# Mutating a minibinder against MsrB

The target is peptide methionine sulfoxide reductase MsrB.

Target sequence: MAQNKIEKSEEDWKSVLTPEQYHVLRQKGTERPFSGNLYYNKEKGIYTCAACGQELFSSDTKFESGTGWPSFYDVISSDRVRLHEDNSYFMKRIEVVCSRCGSHLGHVFEDGPEPTGQRYCINSVSLGFTKEEDTGKEKE

Starting binder sequence: SRKELLEAFEEHRNSFFMQMGAEEFDYEELDIPEDVYKAMKEFAKKNPNLSKEKKEALKILMDMAKYLMKELQ

This is the structural model for those sequences.
Amino acid sequence: MAQNKIEKSEEDWKSVLTPEQYHVLRQKGTERPFSGNLYYNKEKGIYTCAACGQELFSSDTKFESGTGWPSFYDVISSDRVRLHEDNSYFMKRIEVVCSRCGSHLGHVFEDGPEPTGQRYCINSVSLGFTKEEDTGKEKE
Amino acid sequence: SRKELLEAFEEHRNSFFMQMGAEEFDYEELDIPEDVYKAMKEFAKKNPNLSKEKKEALKILMDMAKYLMKELQ
């Protein structure tokens, strides 16, 4: 389900994000490889936008890519991201942004595994993580 | 500015690794332009059959590194 879009001034984003988060999420920076803890994370759960909290990727689609960035072969739902052509630096890439707040997440490539052939290569700094046991499952 | 050029170089380096896979490289030793240039030159020798897009990205990164080597002398 699409969520309501979030609009903040860049000044407001700077006040709620760390400098590293702001650089990546708002200024389209790319973190150094292997610099984020979520690359190594193998727990079951949901990866969320670090800026706005929107659910983006399931641990079920996370795979070991060897790149140094968290990698997923699919989004949790197609309406959670938007894809943009990115021709910066003379490279033809497809940027992945959060559909709710527009924050930069990373890029998607066509060298991924089955079933999709896609590799969503996402900055760890752009993500939060909610463990499966913290997803609000009720005790019966 | 020189600061802006270094920042662009670092972003291009990281973006190149994102595309190619940083595990292929000794990335902890690739902070300065000279080391990046040498490593990319060796990588090109070992991988003569890269796709056109990958060869182009590699050339651009090497050109940026080479330019910065001159500017940082």

All structures and outcomes described here are computed predictions, plausible but untested by experiment.

## Trial 1

The binder receives tryptophan in place of Arg13 and methionine in place of Phe17, both in helix 1. Arg13 lies near the like-charged target Arg32, and Phe17 rests against target Trp69. The result is a predicted loss, and the variant cannot be placed reliably. Giving up an aromatic contact may outweigh any relief of charge repulsion, but the two effects are not separated.

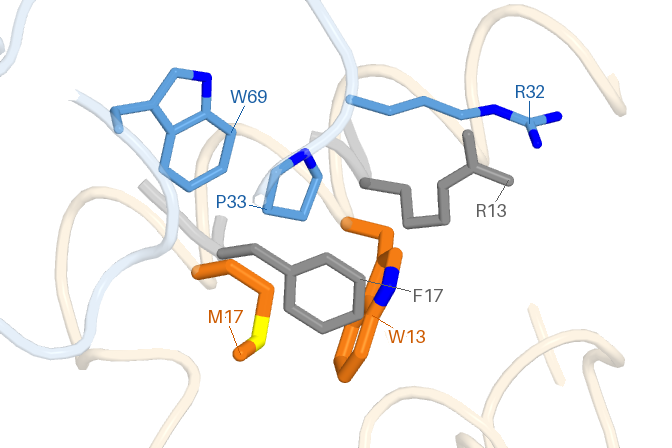
Methionine at 17 and tryptophan at 13 near target Arg32, Pro33 and Trp69, with old side chains gray, new ones orange and target residues blue. Throughout, dashed lines are the polar contacts of just the one model drawn; the text goes by what most predictions agree on, which may be fewer bonds.

## Trial 2

Tyrosine goes in place of the binder's Arg13, and glutamate in place of its loop residue Asp31, which forms a salt bridge with target Arg32. A predicted loss follows. No dependable binding geometry emerges, so the cause is unclear; preserving the negative charge at 31 is not enough to sustain this pair.

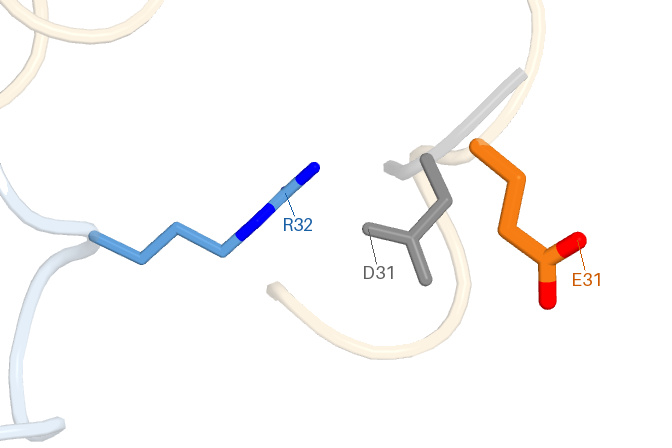
Glutamate in place of Asp31, beside target Arg32.

## Trial 3

Helix 1 takes glutamate in place of Ser15 and leucine in place of Met18. Ser15 hydrogen-bonds to target Arg93, while Met18 nestles among target Trp69, Phe109 and Cys121, its backbone bonded to target Arg119. Together they bring a predicted loss. The new contacts are uncertain, though branched leucine may fit poorly where flexible methionine lies.

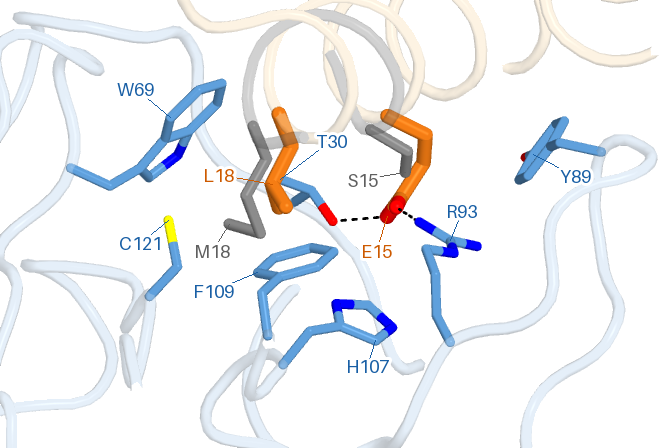
Leucine at 18 and glutamate at 15, with target Trp69, Arg93, Phe109 and Cys121.

## Trial 4

The sole mutation is tyrosine in place of Asn14, a helix 1 residue that touches target Thr30 and hydrogen-bonds to its backbone. This is a predicted loss, with no trustworthy placement of the binder. The bulky ring probably cannot reproduce the close polar contact of a small amide.

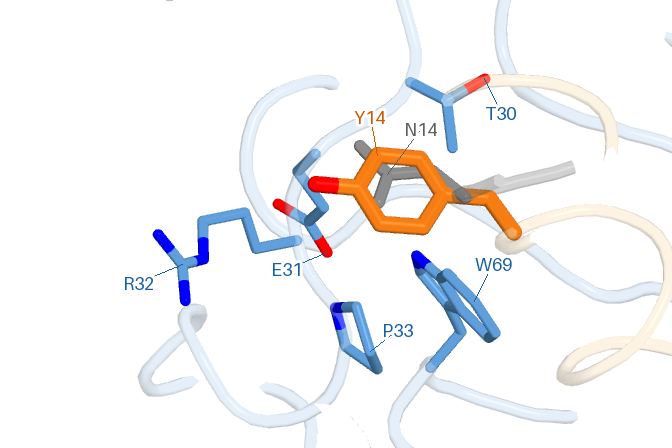
Tyrosine in place of Asn14, near target Thr30, Arg32 and Trp69.

## Trial 5

In helix 3, leucine stands in place of Ile60, which leans on target Phe90. The prediction is essentially unchanged, so the parent sequence stays. Leu60 reaches both Tyr89 and Phe90 of the target, but binder His12 loses its hydrogen bond to the Tyr89 backbone and its contact with target Met91. These shifts may cancel.

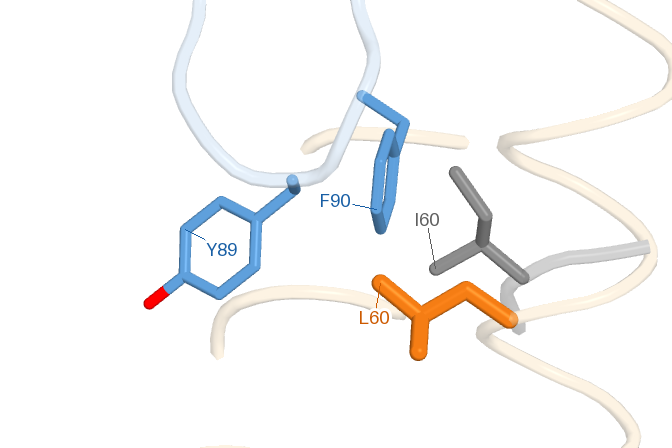
Leucine in place of Ile60, beside target Tyr89 and Phe90.

## Trial 6

This trial puts glutamate in place of Gln19 and lysine in place of Ala22. Gln19, in helix 1, touches target Phe109 and bonds through its backbone to target Arg119. Ala22, in the following loop, meets target Pro33 and Phe34 and shares a backbone hydrogen bond with target Thr67. The pair gives a predicted loss and an unresolved complex. Either new charge could be costly beside these nonpolar rings.

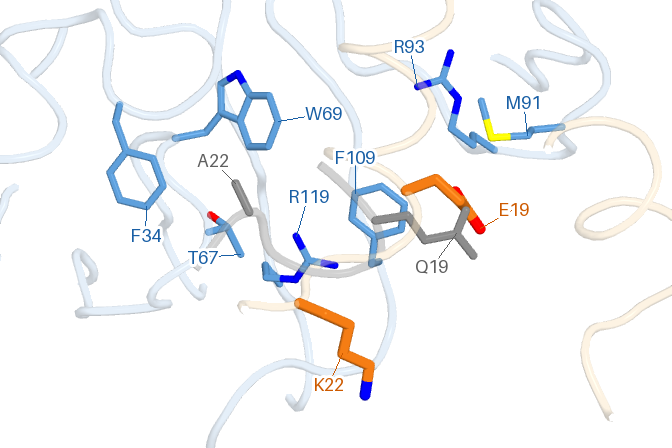
Glutamate at 19 and lysine at 22, with target Phe34, Thr67, Phe109 and Arg119.

## Trial 7

The binder carries leucine in place of Glu11 and glutamine in place of Met18. Glu11, in helix 1, touches target Gly29, Thr30 and Tyr89 and hydrogen-bonds to Thr30; Met18 lies against target Trp69, Phe109 and Cys121. The predicted loss is large. Contacts cannot be assigned, but removing hydrogen bonds while putting an amide on a hydrophobic patch plausibly mismatches both sites.

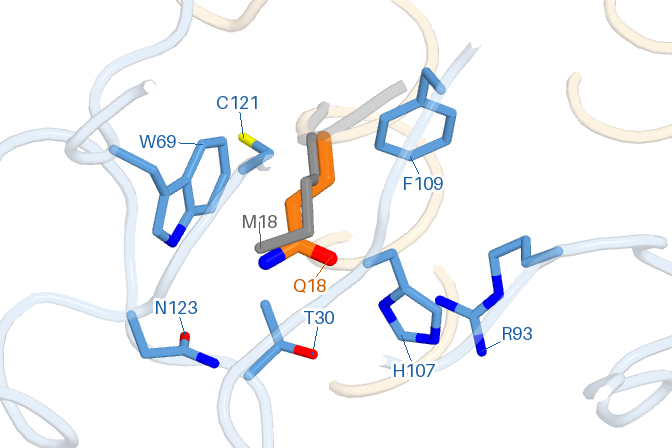
Glutamine in place of Met18, overlaid on the parent's pose near target Trp69, Phe109 and Cys121.

## Trial 8

Two binder charges are reversed, with lysine in place of Glu11, the partner of target Thr30, and aspartate in place of Arg13, the neighbor of target Arg32. The outcome is a predicted loss, without a reliable pose. Aspartate might be expected to attract Arg32, but disruption at 11 may mask any benefit.

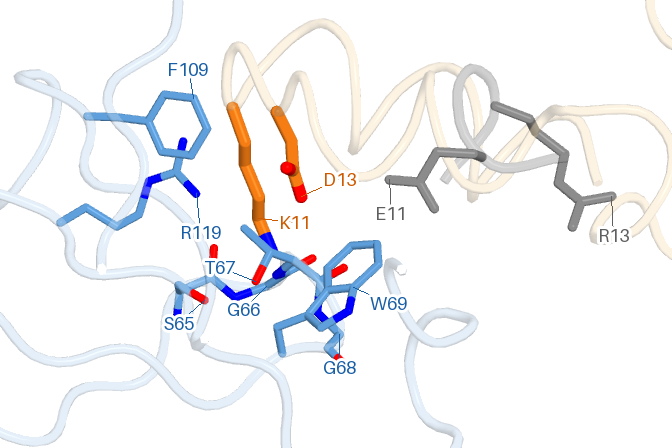
Lysine at 11 and aspartate at 13, overlaid on the parent's pose, with target Thr67, Trp69, Phe109 and Arg119.

## Trial 9

Valine in place of Gln19 accompanies methionine in place of Ile60. The old residues touch target Phe109 and Phe90, respectively. Neither gain nor loss is predicted. Both contacts survive, and Val19 adds target Met91 but lacks the backbone bond to target Arg119. Elsewhere, binder Phe17 gains target Pro33, while binder His12 and Met18 lose target Met91 and Phe109, respectively. Packing seems merely redistributed.

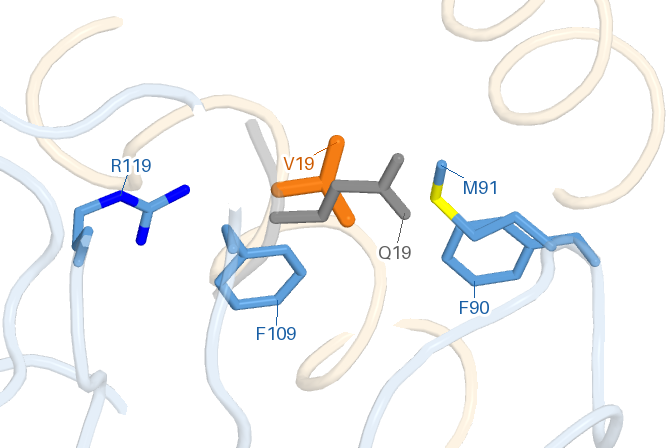
Valine in place of Gln19, near target Met91, Phe109 and Arg119.

## Trial 10

The mutations are valine in place of His12 and histidine in place of Gly21. His12, in helix 1, contacts target Tyr89 and Met91; Gly21, in the loop, only grazes target Gly66 and Thr67. The variant is predicted to be about level with the parent sequence, still the starting design.

Val12 keeps only the packing against Tyr89. His21 hydrogen-bonds to the target's Asp111 and Ser65 backbone and touches its Thr67 and Arg119, but binder Ala22 and Glu23 lose their backbone bonds to the target. The new bonds apparently just replace the old.

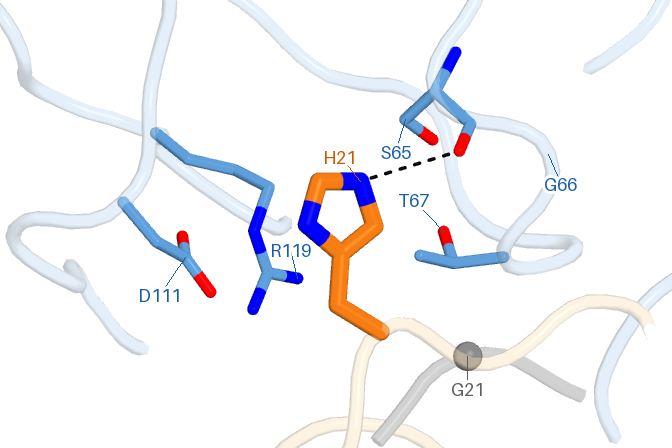
Histidine in place of Gly21, among target Ser65, Thr67, Asp111 and Arg119.

## Trial 11

Glutamine goes in place of Ser15, which hydrogen-bonds to target Arg93, and serine in place of Ile32, a binder loop residue with no lasting target contact. The result is a predicted gain, and both mutations enter the parent sequence.

Gln15 keeps the hydrogen bond and also lies against target Tyr89 and Arg93, although binder His12 loses its bond to the Tyr89 backbone. The longer neutral side chain may help by combining packing with polar recognition, but a contribution from Ser32 cannot be excluded.

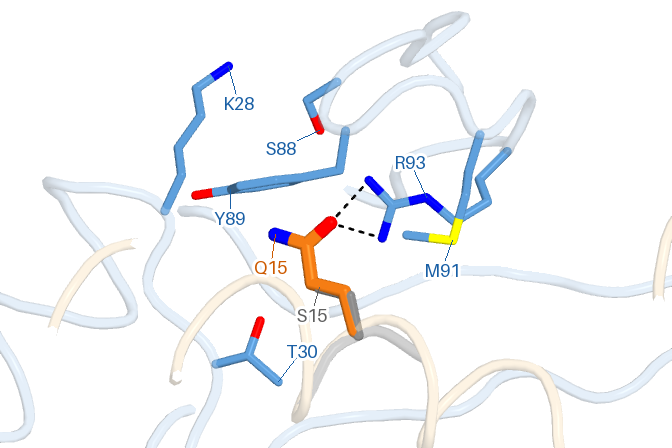
Glutamine in place of Ser15, near target Thr30, Tyr89 and Arg93.

## Trial 12

Helix 3 takes serine in place of Ile60, which touches target Phe90, and lysine in place of Asp63, which has no steady partner on the target. The prediction hardly moves. Ser60 trades the Phe90 contact for a hydrogen bond to the backbone of target Tyr89, perhaps an even exchange.

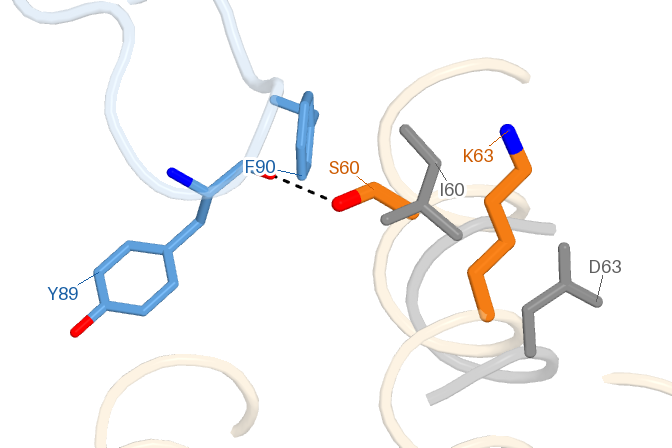
Serine at 60 and lysine at 63, with target Tyr89 and Phe90.

## Trial 13

Two binder aromatics change, with tryptophan in place of Phe17, against target Trp69, and leucine in place of the loop's Tyr27, against target Pro33 and Phe34. A large predicted loss results.

Both new residues keep those partners. Despite added contacts from binder Gln15 and Gln19, however, binder Met18 leaves target Thr30, and binder Ala22 loses Pro33 and its backbone bond to target Thr67. Altered side-chain shapes may unseat the loop.

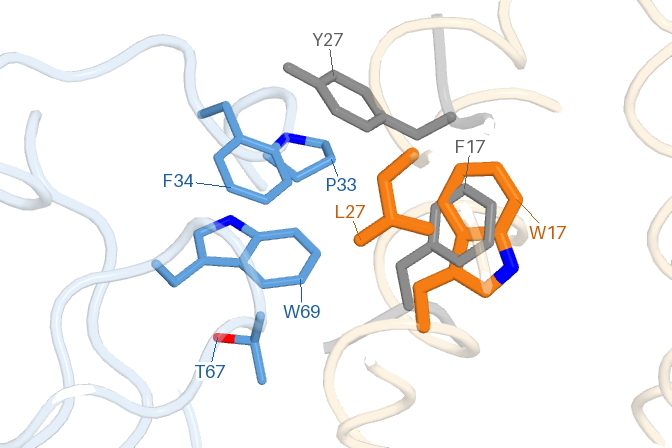
Leucine at 27 and tryptophan at 17, with target Pro33, Phe34, Thr67 and Trp69.

## Trial 14

Leucine is tried in place of Met64, a helix 3 residue without persistent target contact. It produces a predicted loss. Leu64 also stays clear of the target, yet binder Ala22 shifts from target Pro33, Phe34 and Thr67 toward Gly66. The effect is probably indirect, perhaps transmitted through the binder's own packing.

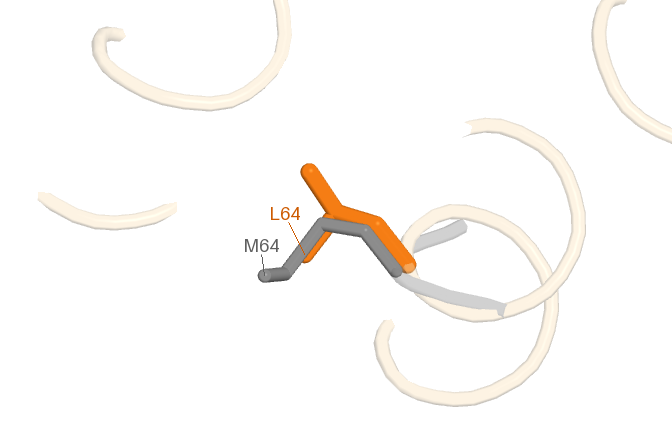
Leucine in place of Met64, with no target residue near enough to show.

## Trial 15

Aspartate in place of Arg13, near target Arg32, is combined with threonine in place of Ile60, on target Phe90. Here the predicted loss is large, and the binder's position is uncertain. Since position 60 accepts polar serine in trial 12, suspicion falls on Asp13, although it is not tested alone.

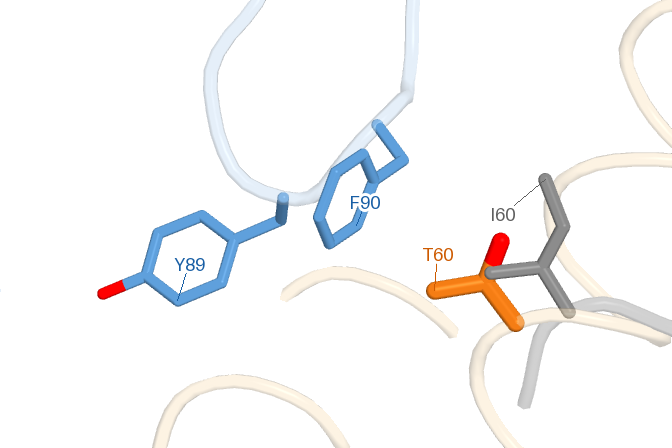
Threonine in place of Ile60, beside target Tyr89 and Phe90.

## Trial 16

Lysine in place of Asp63 returns alone, at a binder position lacking steady target contact. It gives a predicted loss. Lys63 finds no partner on the target, and binder Met18 loses touch with target Thr30. The contacts do not explain why the same mutation is tolerated alongside Ser60.

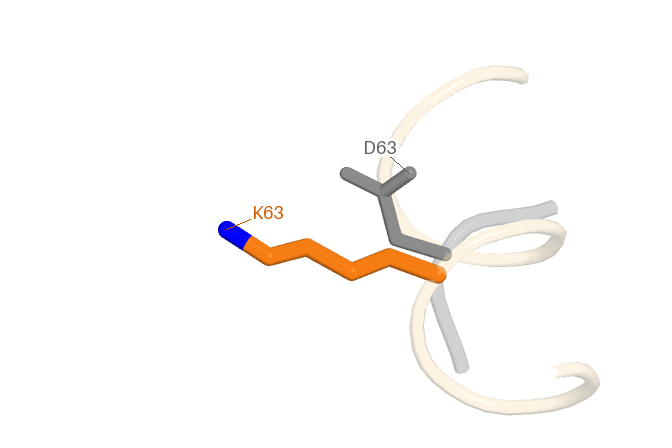
Lysine in place of Asp63, with no target residue within drawing range.

## Trial 17

The binder takes leucine in place of His12, which now simply rests against target Tyr89. This single mutation yields a predicted gain and joins the parent sequence.

Leu12 settles against target Phe90. Binder Glu11 leaves target Gly29 and Thr30 to touch Phe90 and form a salt bridge with target Arg93, while binder Asn14 gains target Trp69. Leucine seems to offer both hydrophobicity and reach, since the shorter valine of trial 10 meets only Tyr89.

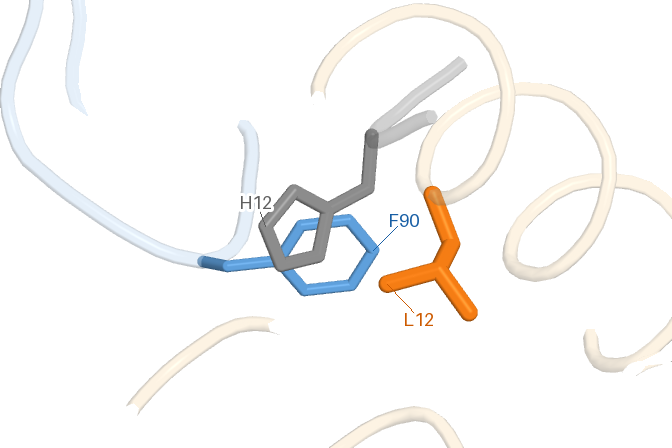
Leucine in place of His12 beside target Phe90, with the old binder overlaid on the new pose.

## Trial 18

Aspartate goes in place of Glu28, a loop residue salt-bridged to target Arg32, and phenylalanine in place of Tyr67, in helix 3 with no regular target contact. The pair registers a predicted loss. Asp28 keeps the bridge and Phe67 remains off the target, but binder Glu23 loses target Phe34. Either the shorter acid or the missing hydroxyl could disturb the loop.

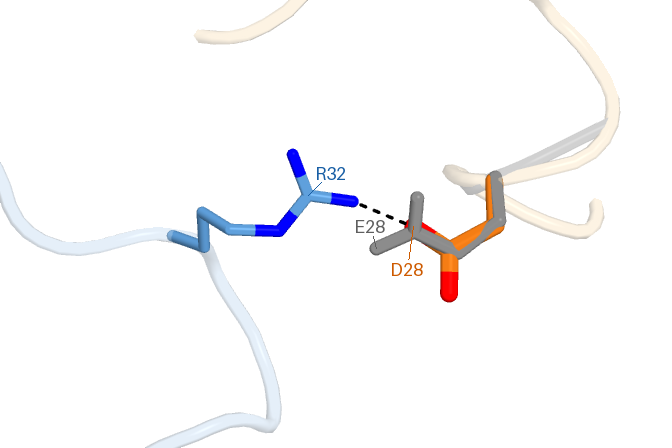
Aspartate in place of Glu28, beside target Arg32.

## Trial 19

Aspartate in place of Glu28, the partner of target Arg32, is now paired with lysine in place of Glu53, a helix 3 residue that makes no sustained target contact. A predicted gain follows, and both are kept. The salt bridge persists and Lys53 gains no steady partner, so contacts leave the result unexplained. The contrast with trial 18 suggests that the accompanying mutation makes the difference, Lys53 perhaps through the binder's charge balance.

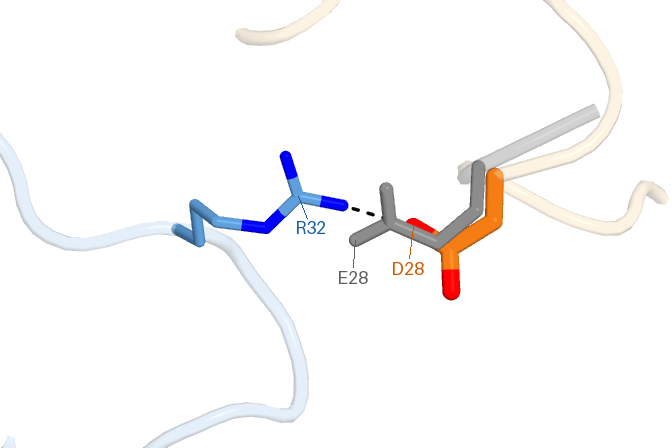
Aspartate in place of Glu28, shown with target Arg32.

## What MsrB wants from a binder

The best design is that of trial 19, a large predicted gain over the start, with a confidently modelled interface. It carries Leu12, Gln15, Asp28, Ser32 and Lys53.

Final sequence: SRKELLEAFEELRNQFFMQMGAEEFDYDELDSPEDVYKAMKEFAKKNPNLSKKKKEALKILMDMAKYLMKELQ

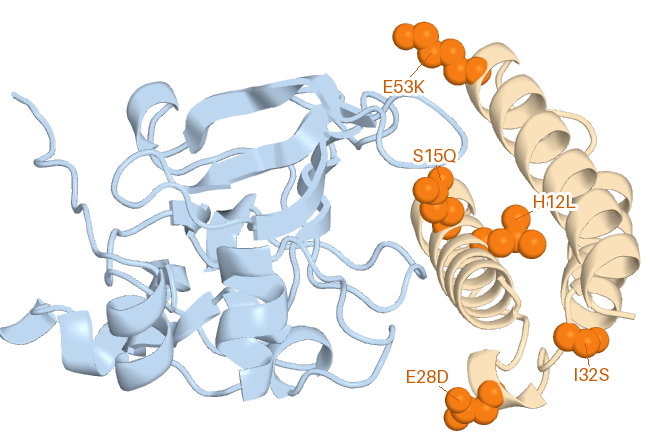
The final complex, with the target pale blue, the binder pale orange and side chains that differ from the start as orange spheres.

The predictions favor an interface built on helix 1. Leucine at 12 covers target Phe90, while glutamate at 11 and glutamine at 15 engage both Phe90 and target Arg93. A small amide at 14, phenylalanine at 17 and methionine at 18 gather around target Trp69, and binder Met18 and Gln19 meet target Phe109.

In the loop, they favor a small residue at 22, with the backbones of 22 and 23 bonded to target Gly66, an aromatic at 27 against target Pro33 and Phe34, and an acid at 28 facing target Arg32. Helix 3 lays nonpolar Ala57, Ile60, Leu61 and Met64 over target Phe90 and Met91, and its Lys54 pairs with target Asp111. Position 60 appears fairly tolerant.

The predictions disfavor tyrosine at 14, leucine at 64 and lysine alone at 63. Less certainly, because these mutations come in pairs, they disfavor replacing the binder's Glu11, Phe17, Met18 or Tyr27, or adding charges at 19 and 22. Every variant that replaces binder Arg13 also shows a predicted loss, so its apparent repulsion with target Arg32 is not in itself a reason to remove it.